# Designing a nanobody against a bacterial AMMECR1 domain

The target, a bacterial AMMECR1 domain-containing protein: MDIYIKLAKETIKNYLLTKKTLNVPKDLPEELLAKRAGVFICFKNKGELRGCIGTFLPVYANIAEEIINNTIAAATQDHRFIPVSAVELDQLKITIDILSESVRIEDEEINQLDPKIYGIVVKSEDGYKTGLLLPDLEGVDTVEEQVSIACQKAGIDHYVENFFVYKFTVTRHEEK

The starting nanobody: EVQLVESGGGLVQAGGSLRLSCVASGITPGSGHLAWYRQPPGNERDWVATIINDRTSYADSVKGRFTVSRDNAKNTLYLQMNSLEPEDTATYYCWDDWNLIWGQGTLVTVSS

The site spans target strand residues I53 to T55 and T130 to L132, a loop from F56 to A61, and a helical surface including E65, N69, I72 and Q77. Structures and binding effects alike are computed, not measured, and may be mistaken.

Both chains are numbered sequentially, with no antibody scheme, and residues belong to the nanobody unless labelled as the target's. Each design is built on, and compared with, the best so far: the incumbent.

## I101M

The CDR3 swap I101M leaves predicted binding essentially unchanged. The starting nanobody has no reliable placement on the target, and methionine only grazes target Y128. The start remains the incumbent.

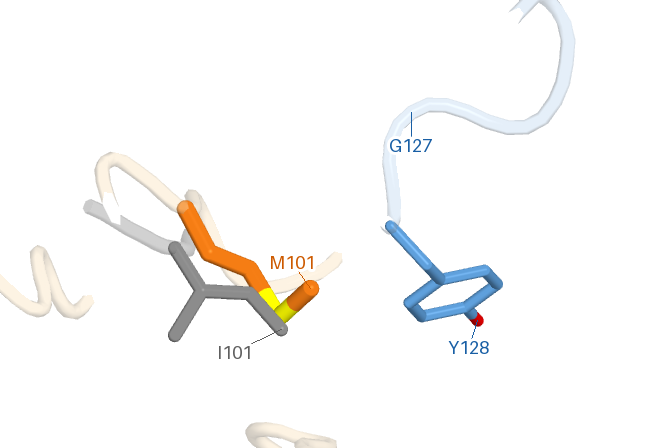
I101M near target G127 and Y128, with the old side chain gray, the new one orange and target residues blue. Throughout, dashed lines are the polar contacts of just the one model drawn; some don't hold up in repeat predictions, and the text doesn't count them.

## D97N and N99H

With D97N and N99H in CDR3, the design is expected to be a much stronger binder. It now docks convincingly: N97 hydrogen-bonds to the backbone of target G54 and F56 and rests against target T55, while H99 brushes target T130. Unlike aspartate, asparagine is neutral and can donate hydrogen bonds, which may suit this backbone. The swaps' contributions cannot be separated, and both carry forward.

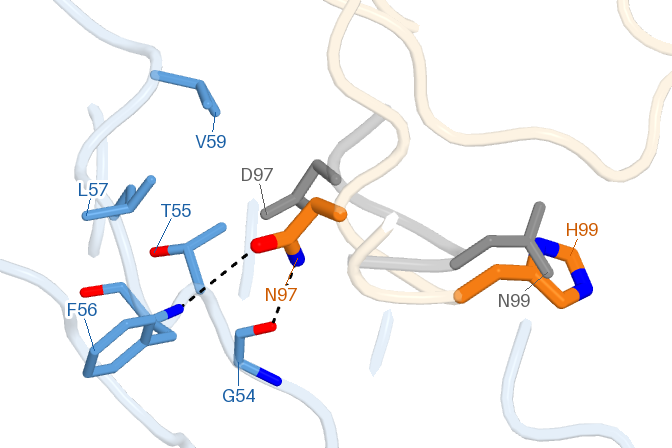
D97N and N99H with target residues G54 to L57 and V59.

## A35F and T50G

Combining A35F in CDR1 with T50G in CDR2 gives a poorer predicted binder. Phenylalanine keeps alanine's contact with target V59 and adds target Y60. Glycine, however, gives up threonine's packing against target V59 and its hydrogen bond to that residue's backbone, plausibly the greater cost. Neither swap is kept.

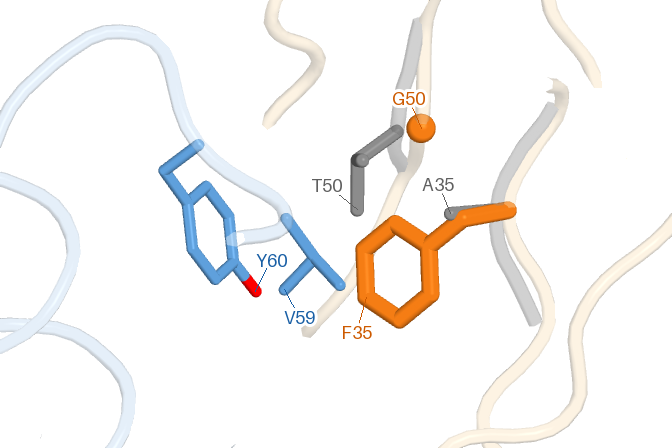
A35F and T50G beside target V59 and Y60.

## S31Q, S57F and W98H

The design with S31Q, S57F and W98H comes out behind in the prediction. In CDR2, F57 still lies against target Y60 but lacks the hydroxyl that bonded to target E65. Q31 gains a glancing contact with target H79, and H98 loses tryptophan's light touch on target I53 and Q77. The lost hydrogen bond may matter, but it is not tested alone.

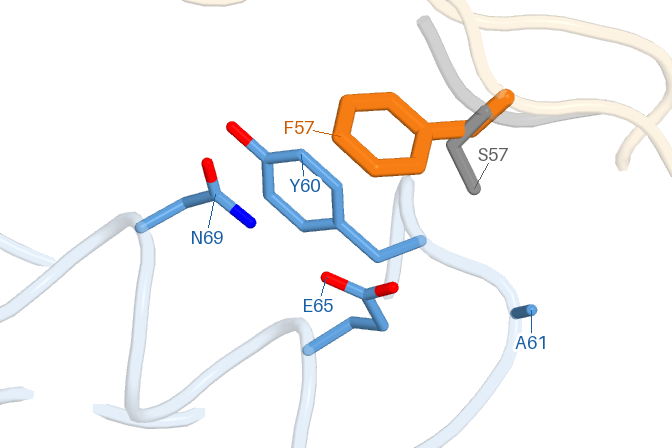
S57F with target Y60, A61, E65 and N69.

## D54S, N97K and L100F

D54S, N97K and L100F bring a large predicted loss, with no reliable docking. In the incumbent, D54 has no lasting target contact, N97 bonds to target backbone, and L100 sits against target F56 and T130, its backbone bonding to the latter. A long, charged lysine or a rigid ring may fit these places badly.

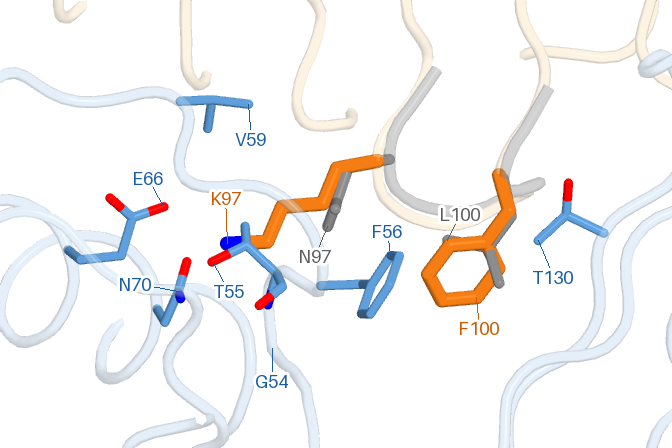
L100F and N97K overlaid on the earlier design's pose, with target G54 to F56, V59, E66, N70 and T130.

## H33M and S57L

With H33M and S57L, the nanobody is predicted to bind far more weakly, and its placement becomes uncertain. H33 in CDR1 only skims target T55, V59 and Y60, whereas S57 packs against target Y60 and bonds to target E65. Leucine cannot make that bond, although methionine may share the blame.

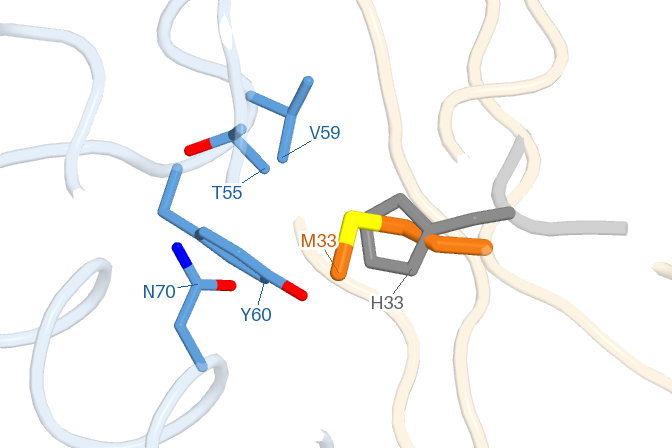
H33M near target T55, V59, Y60 and N70.

## T50W and I52M

The CDR2 pair T50W and I52M falls far behind in the prediction. The incumbent holds T50 against target V59 and I52 against target Y60; this design finds no dependable pose. Tryptophan may be too bulky for a position so close to the target backbone.

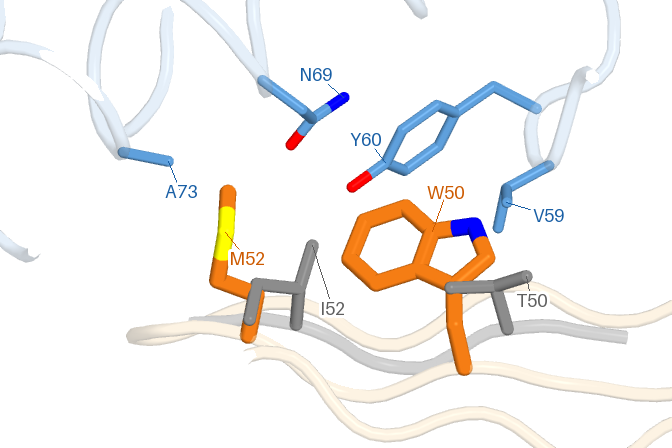
T50W and I52M with target V59, Y60, N69 and A73.

## N53G

N53G in CDR2 is a predicted gain. Asparagine's hydrogen bond to target Q77 shrinks to a faint contact, but the neighbours rearrange. I52 moves from target Y60 to target Q77, and R55 leaves target T21 to pack against target I72 and bond to target Q77. Glycine's flexibility may let the loop settle against the helix. This design becomes the incumbent.

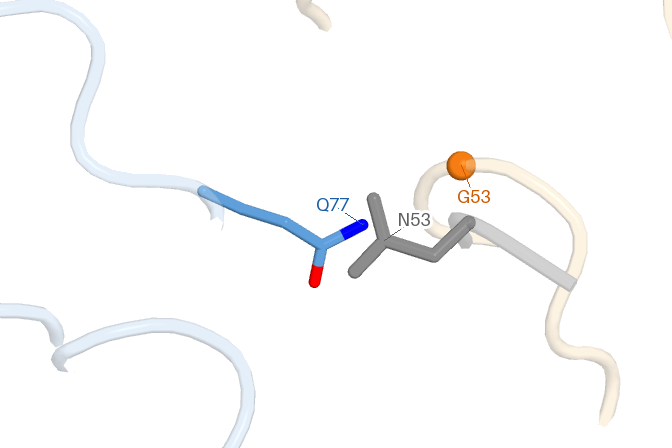
N53G near target Q77, with the old binder overlaid on the new pose.

## P29D, S31N and I52N

Together, P29D, S31N and I52N make a better predicted binder. N52 hydrogen-bonds to target Q77, where isoleucine only packed, a natural pairing of two amides. In CDR1, D29 now grazes target H79, and N31 adds a light touch on target Q77 to serine's on target H79. H33 gains contact with target T55 and a bond to target N70, and R55 regains target T21. All three swaps carry forward.

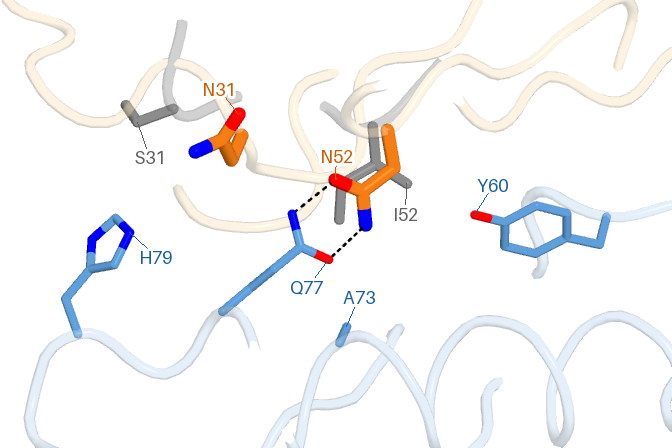
I52N and S31N with target Y60, A73, Q77 and H79.

## A35L and L100I

A35L with L100I is expected to be a much weaker binder. L35 still meets target V59. I100 keeps packing against target T130 but loses target L132 and the backbone bond to target T130, while H33 loses several contacts. Isoleucine branches closer to the backbone than leucine and may fit less well, though the extra bulk at 35 could also contribute.

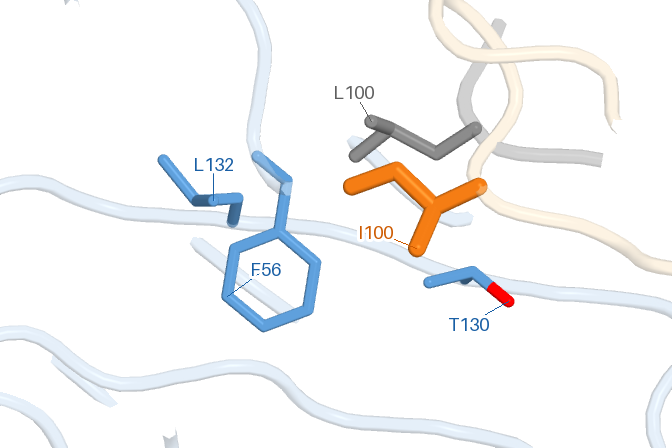
L100I beside target F56, T130 and L132.

## W95I

W95I in CDR3 is predicted to bind more weakly. Tryptophan rests against target L57, which isoleucine scarcely reaches, and N97 loses its bond to the backbone of target G54. The broad ring probably both covers the leucine and helps position CDR3, and it stays.

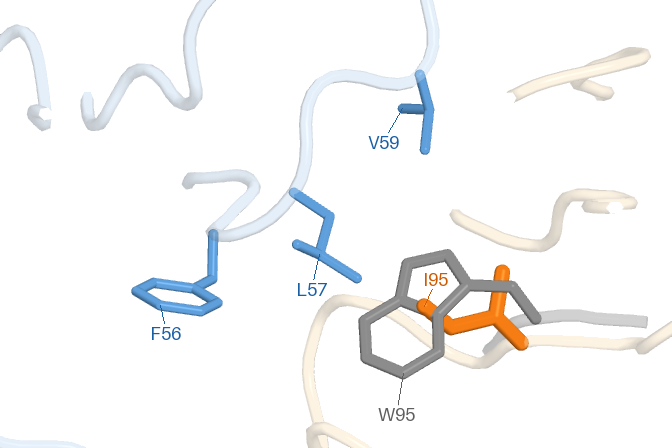
W95I with target F56, L57 and V59.

## R55D

R55D in CDR2 is a predicted loss. Arginine packs against target T21 and I72 and hydrogen-bonds to target N69 and Q77; aspartate retains only a trace of contact with target T21. S57 also loses its bond to target E65. Arginine's reach and hydrogen-bond donors appear to suit this helix, so it is retained.

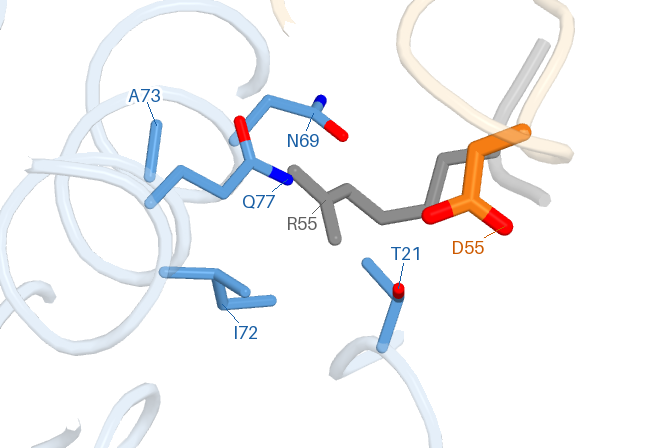
R55D with target T21, N69, I72, A73 and Q77.

## T50N and N97I

T50N with N97I yields a far poorer predicted binder that no longer docks reliably. Both original residues hydrogen-bond to target backbone, T50 at V59 and N97 at G54 and F56. Isoleucine's side chain cannot do so, and asparagine may not reproduce threonine's geometry. Either could explain the result.

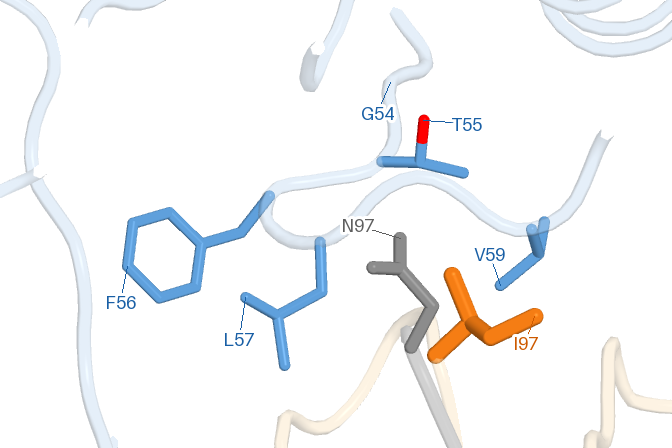
N97I beside target G54 to L57 and V59.

## N31S

Reverting with N31S comes out about level in the prediction. Asparagine brushes target Q77 and H79, serine only the former. The earlier three-swap gain therefore probably owes more to P29D or I52N. The incumbent keeps N31.

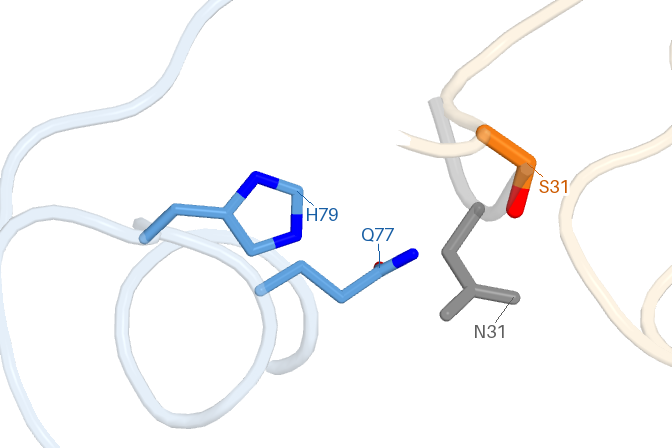
N31S near target Q77 and H79.

## D29Y, T50Y and W98V

D29Y, T50Y and W98V produce a large predicted loss. Y50 still packs against target V59 and Y60 but lacks threonine's backbone bond. Y29 loses a faint contact with target H79, V98 loses tryptophan's packing against target I53, and H33 sheds several contacts. New contacts, from E1 to target Y128 and from S57 to the backbone of target V59, apparently do not compensate.

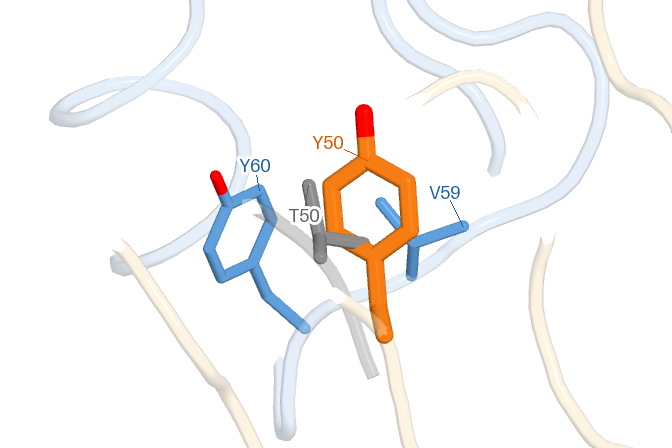
T50Y beside target V59 and Y60.

## H33I and W98A

With H33I and W98A, the design comes out ahead in the prediction. Histidine's packing and its hydrogen bonds to target Y60 and N70 give way to light isoleucine contacts with target I53, T55, V59, Y60 and N70. A98 loses target I53, R55 loses target T21, and Q104 loses target Y128. The contacts do not explain the gain, but it suggests that losing those of H33 or W98 was not what hurt earlier designs. Both swaps join the incumbent.

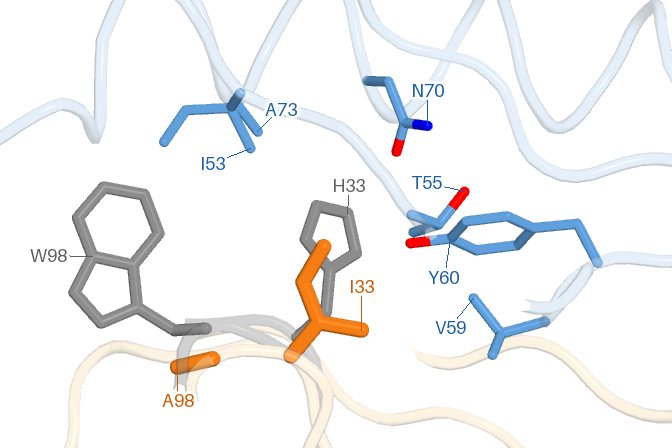
H33I and W98A with target I53, T55, V59, Y60, N70 and A73.

## L34M and N52P

L34M with N52P is expected to be a weaker binder. Position 34 has no lasting target contact either way. P52 merely grazes target Y60, N69 and Q77, and both N52's and R55's hydrogen bonds to target Q77 disappear, a likely cause. D29 takes over from N31 against target H79. Neither swap is kept.

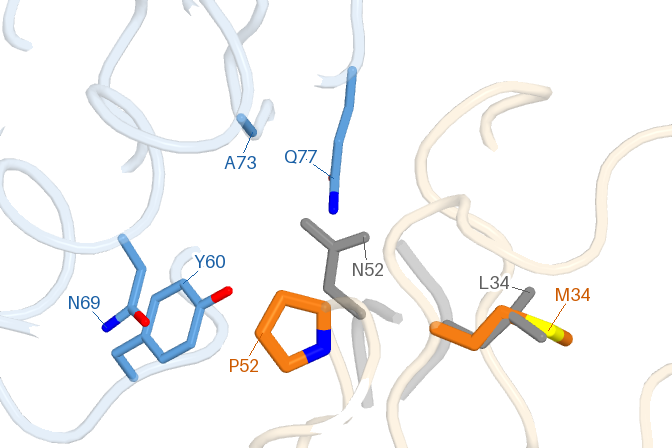
N52P and L34M with target Y60, N69, A73 and Q77.

## What the predictions favor

The best design carries P29D, S31N, H33I, I52N, N53G, D97N, W98A and N99H. It has a confidently modelled interface and is predicted to bind far more tightly than the start.

Its sequence: EVQLVESGGGLVQAGGSLRLSCVASGITDGNGILAWYRQPPGNERDWVATINGDRTSYADSVKGRFTVSRDNAKNTLYLQMNSLEPEDTATYYCWDNAHLIWGQGTLVTVSS

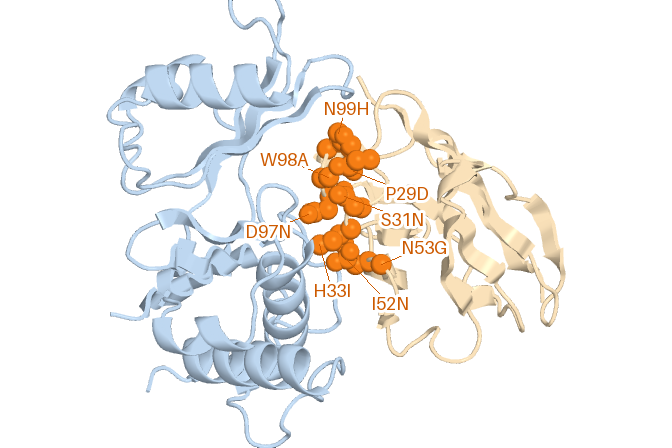
The final complex, with the target pale blue, the nanobody pale orange and side chains differing from the start as orange spheres.

The predictions favor compact polar side chains that bond to the target's backbone: N97 at target G54 and F56, and T50 at target V59. Every design replacing either falls behind, though always alongside other swaps. Framework residues Y37 and W47, never varied, add backbone bonds to target P58 and V59.

Around these bonds, the models favor well-fitted nonpolar packing: tryptophans 95 and 102 against target L57, leucine 100 against target F56 and T130 to L132, and a small alanine 35 against target V59. On the helix, they favor a long donor at 55, arginine, reaching target N69 and Q77, an amide at 52 for target Q77, and glycine at 53.

Single swaps argue against shrinking W95 or placing aspartate at 55. Combined swaps suggest avoiding extra bulk at 35 and 50, large hydrophobic residues at 57, and proline at 52.